The target is a SPOR domain-containing protein, possibly just one domain of it: MTKYILVLYMCSMLSNNCPSSHYPGYQFETHTSCVEYGYRLAYGTFKNLEEMEEFEQEYIENSKIVVKFECKEINVPKPIVPPAKPKTNA

The starting binder is a nanobody, numbered sequentially along its chain: QVQLQESGGGLVQAGGSLRLSCAASGSSFSRLNMGWYRQAPGKLRELVAAINVFGITNYADSVKGRFTISRDNAKNTVYLQMNSLKAEDTAVYYCNAFVAKGGRFYDYWGQGTQVTVSS

All structures and binding effects here are computed predictions, and none is an experimental measurement.

## Mutant 1: R31Q, R104S, F105P

The binder's R31, in CDR1, contacts target N48 and forms a salt bridge with E51. In CDR3, R104 grazes target M10 and S20, while F105 lies across target strand residues L8–M10 and S20–H22 and hydrogen-bonds to S20 through its backbone.

The predicted loss is large, and no reliable pose emerges. Proline removes both an aromatic ring and a backbone NH, and glutamine cannot form a salt bridge, so either could contribute. The starting design remains the current lead.

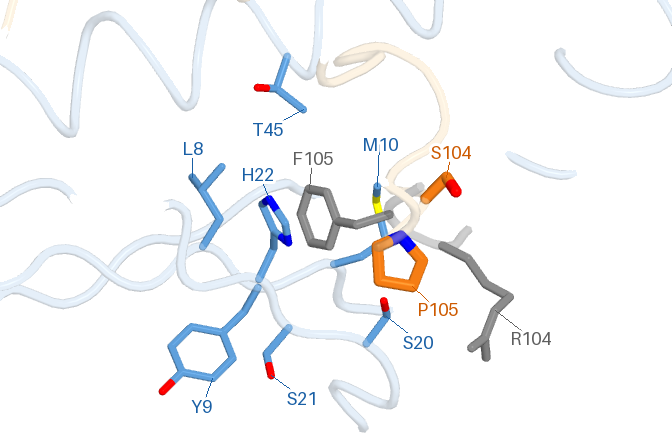
F105P and R104S, overlaid on the earlier pose near target L8–M10 and S20–H22, with old side chains gray, new ones orange and target residues blue. Dashes in these pictures mark polar contacts in a single prediction; some don't hold up in repeat predictions, and the text doesn't count them.

## Mutant 2: G102D, G103P, F105L

Two CDR3 glycines change along with F105. G102 brushes target M52 and Y59, and G103 brushes M10, S20 and Y59.

Computed binding drops sharply, leaving no trustworthy complex. Replacing both glycines may restrict the loop's shape just as leucine shrinks its strand contact, but these effects cannot be separated.

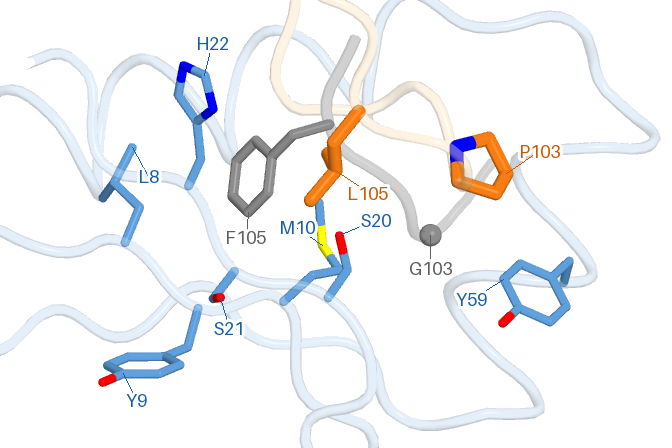
F105L and G103P, overlaid on the earlier pose near target L8–M10, S20–H22 and Y59.

## Mutant 3: R104V

Here binder R104, with its slight contact to target M10 and S20, changes alone.

Predicted affinity is essentially unchanged, and the current lead stays. Valine grazes the same residues, suggesting that arginine's length and charge contribute little.

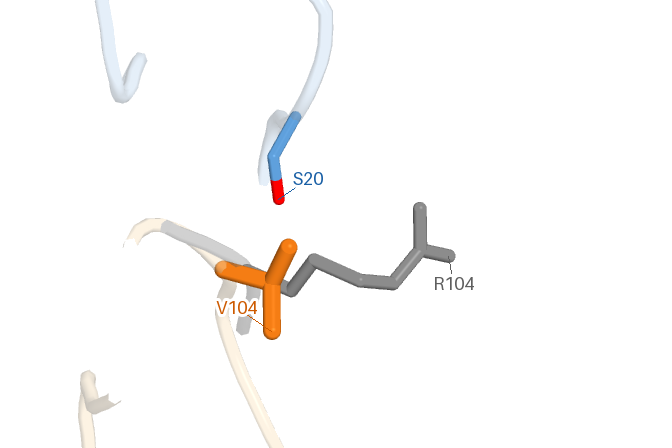
R104V beside target S20.

## Mutant 4: F98M, A100F, D107A

In CDR3, F98 sits against target L8, H22, P24 and L41. A100 lightly touches M10, T45, L49 and M52, and D107 just reaches H22.

This mutant is predicted to bind far worse and has no credible pose. Losing the ring at 98 or crowding the space around 100 could each explain that.

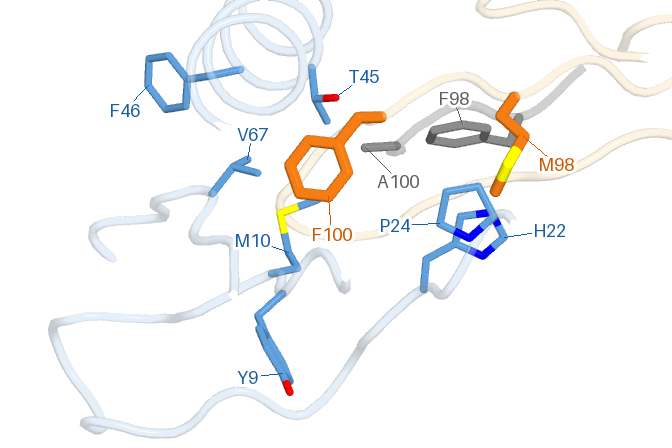
F98M and A100F, overlaid on the earlier pose near target M10, H22, P24 and T45.

## Mutant 5: F98W

A larger aromatic replaces binder F98 among target L8, H22, P24 and L41.

The modelled interaction gets stronger. Tryptophan keeps those neighbors and adds a hydrogen bond to target Y26. Its broader ring probably fills this mostly nonpolar site better, with the indole NH supplying a donor that phenylalanine lacks. This becomes the current lead.

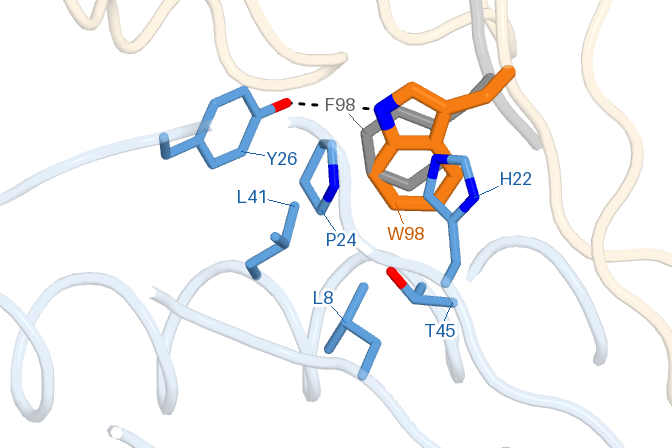
F98W among target L8, H22, P24, Y26 and L41.

## Mutant 6: F105Y

This substitution adds a hydroxyl to the binder ring covering target L8–M10 and S20–H22.

The result is a predicted loss. Tyrosine covers the same residues and hydrogen-bonds to the backbone of target Y9, but the backbone bond to S20 disappears. The new bond may not repay the cost of taking a hydroxyl out of water.

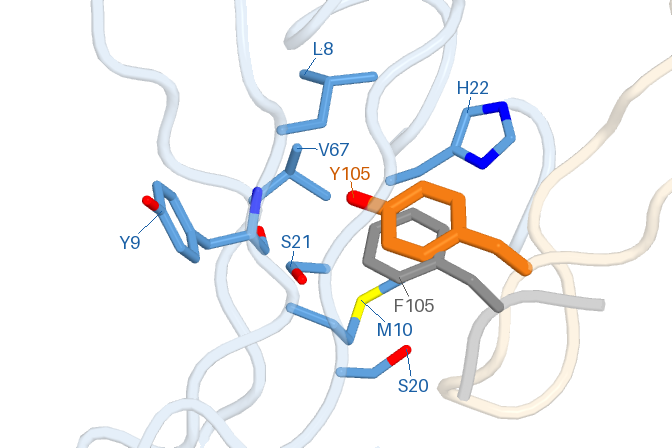
F105Y against target L8–M10, S20–H22 and V67.

## Mutant 7: F105G

Now the binder's F105 side chain is removed entirely from the same target strands.

Predicted affinity is much lower, and the model finds no convincing placement. As a lone substitution, this points to F105 as an anchor, although glycine may also loosen the loop.

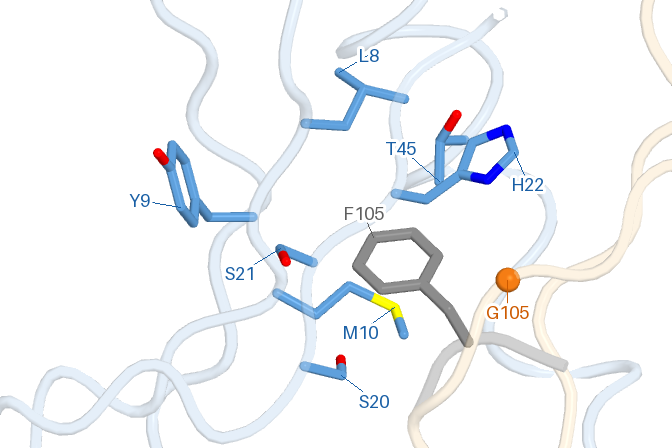
F105G, overlaid on the earlier pose near target L8–M10 and S20–H22.

## Mutant 8: I56F, K101R, G103L

The binder's I56, in CDR2, rests on target helix residues Y37 and R40. In CDR3, K101 contacts target M52, and G103 only skims M10, S20 and Y59.

Computed binding goes up, and all three substitutions join the current lead. F56 keeps the same partners, while R101 adds target F55 and a salt bridge to E54. L103 reaches target M10, C11, S12, P19 and I65, with a backbone hydrogen bond to S20. Binder A100 also settles against M10, though G102 loses a backbone bond to target E56. Leucine's added nonpolar contact is an attractive explanation, but no substitution is tested alone.

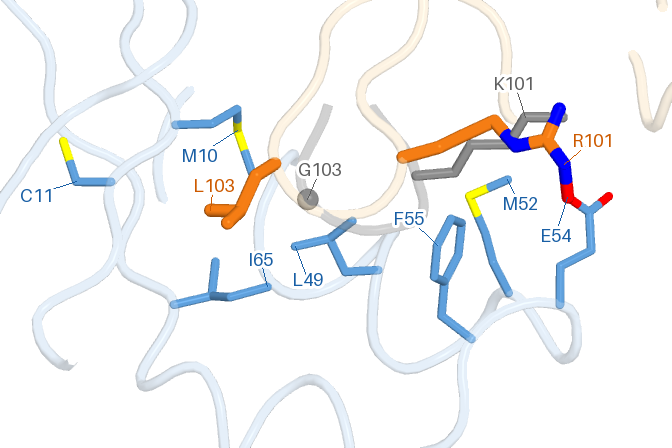
G103L and K101R near target M10, C11, M52, E54, F55 and I65.

## Mutant 9: V53T, W98F, L103G

Binder V53, in CDR2, has no persistent target contact. The other substitutions revert W98, beside target P24 and Y26, and L103, in the patch around M10 and I65.

The modelled interaction gets weaker. F98 lacks the P24 contact and Y26 hydrogen bond, G103 gives up most of its patch, and T53 only brushes target G44 and N48. Binder F105 recovers its backbone bond to S20, but the smaller CDR3 side chains probably cost more than that returns.

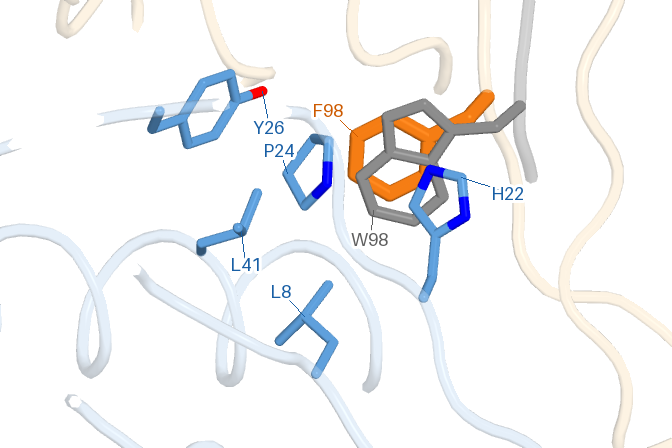
W98F among target L8, H22, P24, Y26 and L41.

## Mutant 10: N33V

The binder's N33, in CDR1, makes only glancing contact with target L41.

The mutant is predicted to bind worse. Valine grazes target Y26 instead. Binder R101 gains a salt bridge to E56, but F56 loses target Y37 and N58 loses its hydrogen bond to the Q27 backbone. N33 may help position CDR2, since its own contacts explain little.

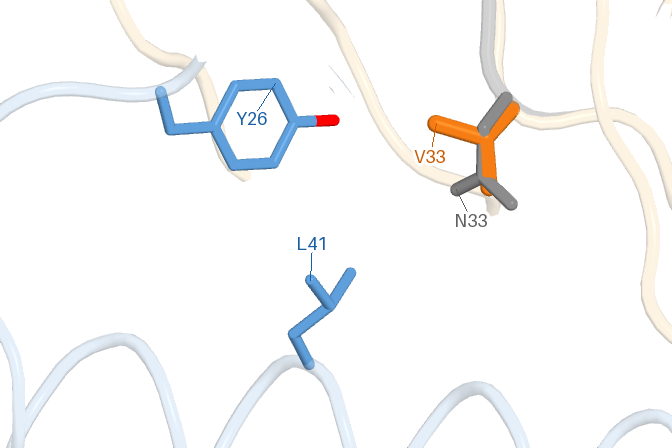
N33V near target Y26 and L41.

## Mutant 11: R31H, V53T, N58Y

Binder R31 hydrogen-bonds to target N48 and pairs with E51, while V53 has no steady partner. N58, in CDR2, lies against target Y26 and bonds to the Q27 backbone.

Together they give a predicted gain and form the new current lead. H31 gives up the salt bridge but adds a side-chain hydrogen bond to N48 and contact with M52. T53 also meets N48. Y58 preserves the Q27 bond and spreads across target Y26, F28 and Y37, an aromatic cluster that should suit a ring. Binder F54 gains target K47, and R101 pairs with E56. How the credit divides is unknown.

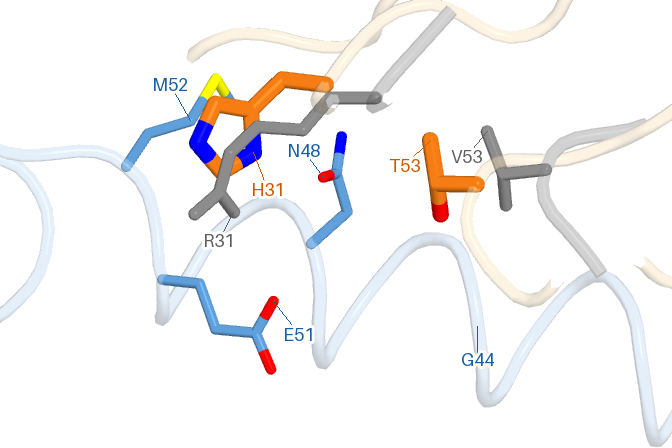
R31H and V53T near target G44, N48, E51 and M52.

## Mutant 12: F54Y, Y58S, L103H

The binder's F54, in CDR2, lies along target helix residues Y43, G44 and K47. Y58 occupies the aromatic cluster, and L103 the patch around M10 and I65.

Computed binding goes down steeply. Y54 gains a hydrogen bond to target E51 but loses Y43, S58 keeps only target Y37, and H103 retains just the backbone bond to S20. Framework Y37 of the binder also loses its packing with target P24. The likely cause is lost nonpolar contact at several sites.

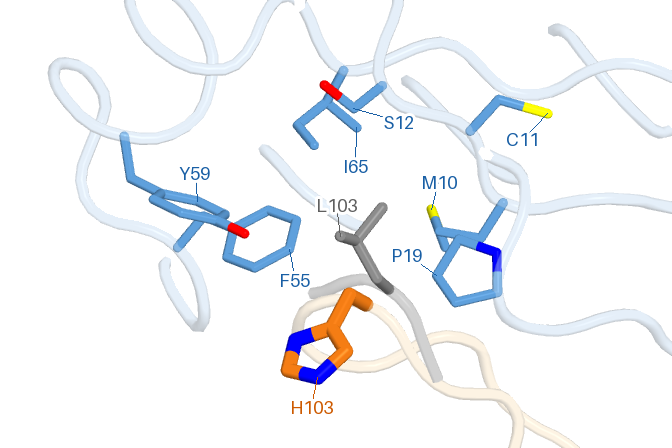
L103H near target M10, C11, S12, P19 and I65.

## Mutant 13: H31F, F56V, F105L

Binder H31 hydrogen-bonds to target N48, F56 leans on target Y37 and R40, and F105 spans the strands.

Predicted affinity is lower. F31 keeps its neighbors without the hydrogen bonds, V56 keeps both partners, and L105 no longer reaches L8 or Y9. Binder W98 loses target P24, and R101 loses M52 and E56. Leucine can evidently hold a pose in this background, but its shorter reach and the missing N48 bonds plausibly both cost something.

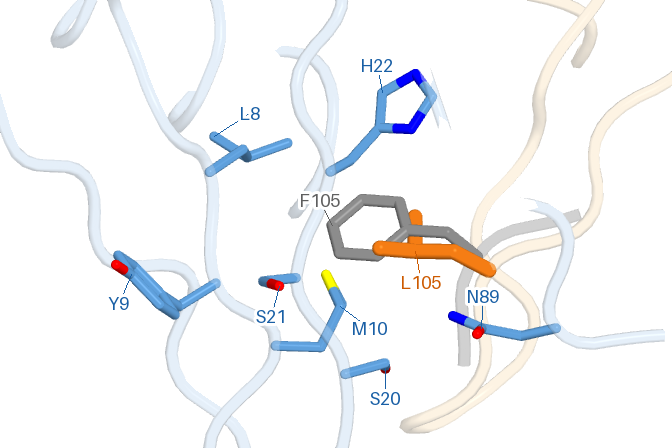
F105L against target L8–M10 and S20–H22.

## Mutant 14: T57S, Y58V, A100T

In the binder, T57 just grazes target Y37, Y58 contacts the aromatic cluster and the Q27 backbone, and A100 touches M10.

The modelled interaction weakens. S57 and T100 keep their predecessors' contacts, and V58 stays in the cluster but loses the Q27 hydrogen bond. Binder H31 and T53 loosen their hold on target N48. These losses seem to outweigh gains elsewhere, including a backbone bond from binder F56 to target Y37.

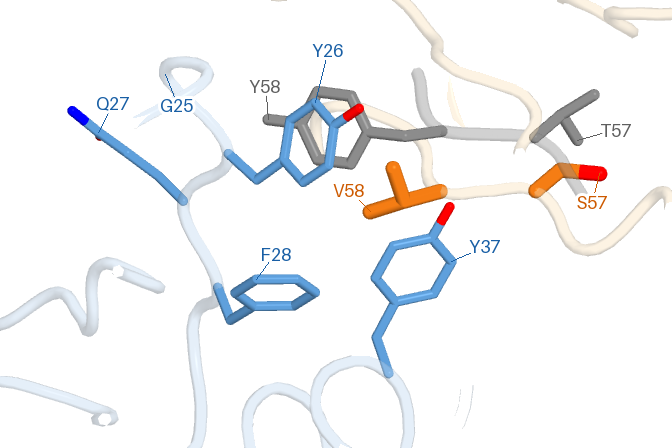
Y58V and T57S near target G25–F28 and Y37.

## Mutant 15: T53E, G102N, L103R

Binder T53 contacts target N48, G102 skims several residues including E56 and Y59, and L103 fills the patch around M10 and I65.

A large predicted loss follows. E53 still touches N48, and N102 makes a backbone bond to E56. R103 keeps the S20 bond but leaves the patch for Y59, while binder A100 loses M10 and R101 loses its salt bridge. As with histidine, a polar side chain at 103 seems poorly suited, though neither was tested alone.

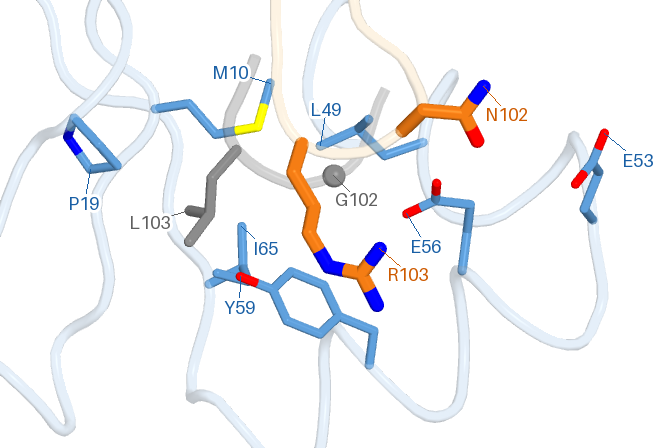
L103R and G102N near target M10, P19, E56, Y59 and I65.

## Mutant 16: F105Y

Tyrosine again replaces binder F105 over target L8–M10 and S20–H22, now with L103 nearby.

It is again predicted to bind worse. The neighbors are unchanged and no hydrogen bond appears. The contacts alone do not explain the loss, but both tyrosine mutants fit a site that disfavors the hydroxyl.

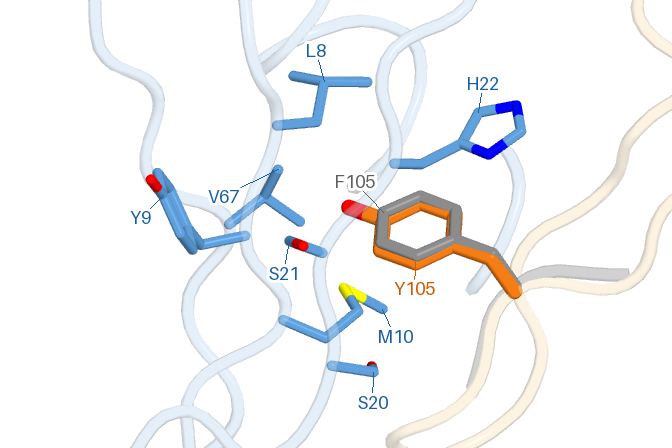
F105Y beside target L8–M10, S20–H22 and V67.

## What the target wants

The best design is mutant 11, which carries R31H, V53T, I56F, N58Y, F98W, K101R and G103L. It has a confidently modelled interface and is predicted to bind far better than the start.

Its sequence is: QVQLQESGGGLVQAGGSLRLSCAASGSSFSHLNMGWYRQAPGKLRELVAAINTFGFTYYADSVKGRFTISRDNAKNTVYLQMNSLKAEDTAVYYCNAWVARGLRFYDYWGQGTQVTVSS

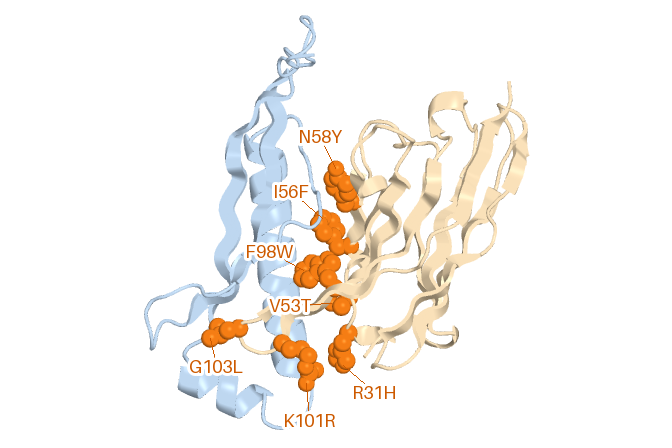
The final complex, with the target pale blue, the binder pale orange and side chains that differ from the start as orange spheres.

The predictions favor large hydrophobic CDR3 side chains against the target's strands. Single substitutions give the firmest evidence: phenylalanine at binder 105, over target L8–M10 and S20–H22, and tryptophan at 98, among L8, H22, P24 and L41. The W98 hydrogen bond to Y26 comes and goes, so ring size may matter more.

Combined substitutions support leucine at binder 103 for the M10 and I65 patch, and tyrosine at 58 for the aromatic cluster and Q27 backbone. Along the target's helical surface, the favored design uses binder F54 and F56 for packing, H31 and T53 at N48, and R101 opposite acidic E56. Its framework Y37, L47 and D61 meet target P24, Y26 and K3 respectively, but were never varied.

The predictions argue against shrinking 105 or giving it a hydroxyl, and against valine at 33. Less certainly, they disfavor polar side chains at 103 and serine or valine at 58. Position 104 tolerates valine, and an extra hydrogen bond does not by itself ensure a predicted gain.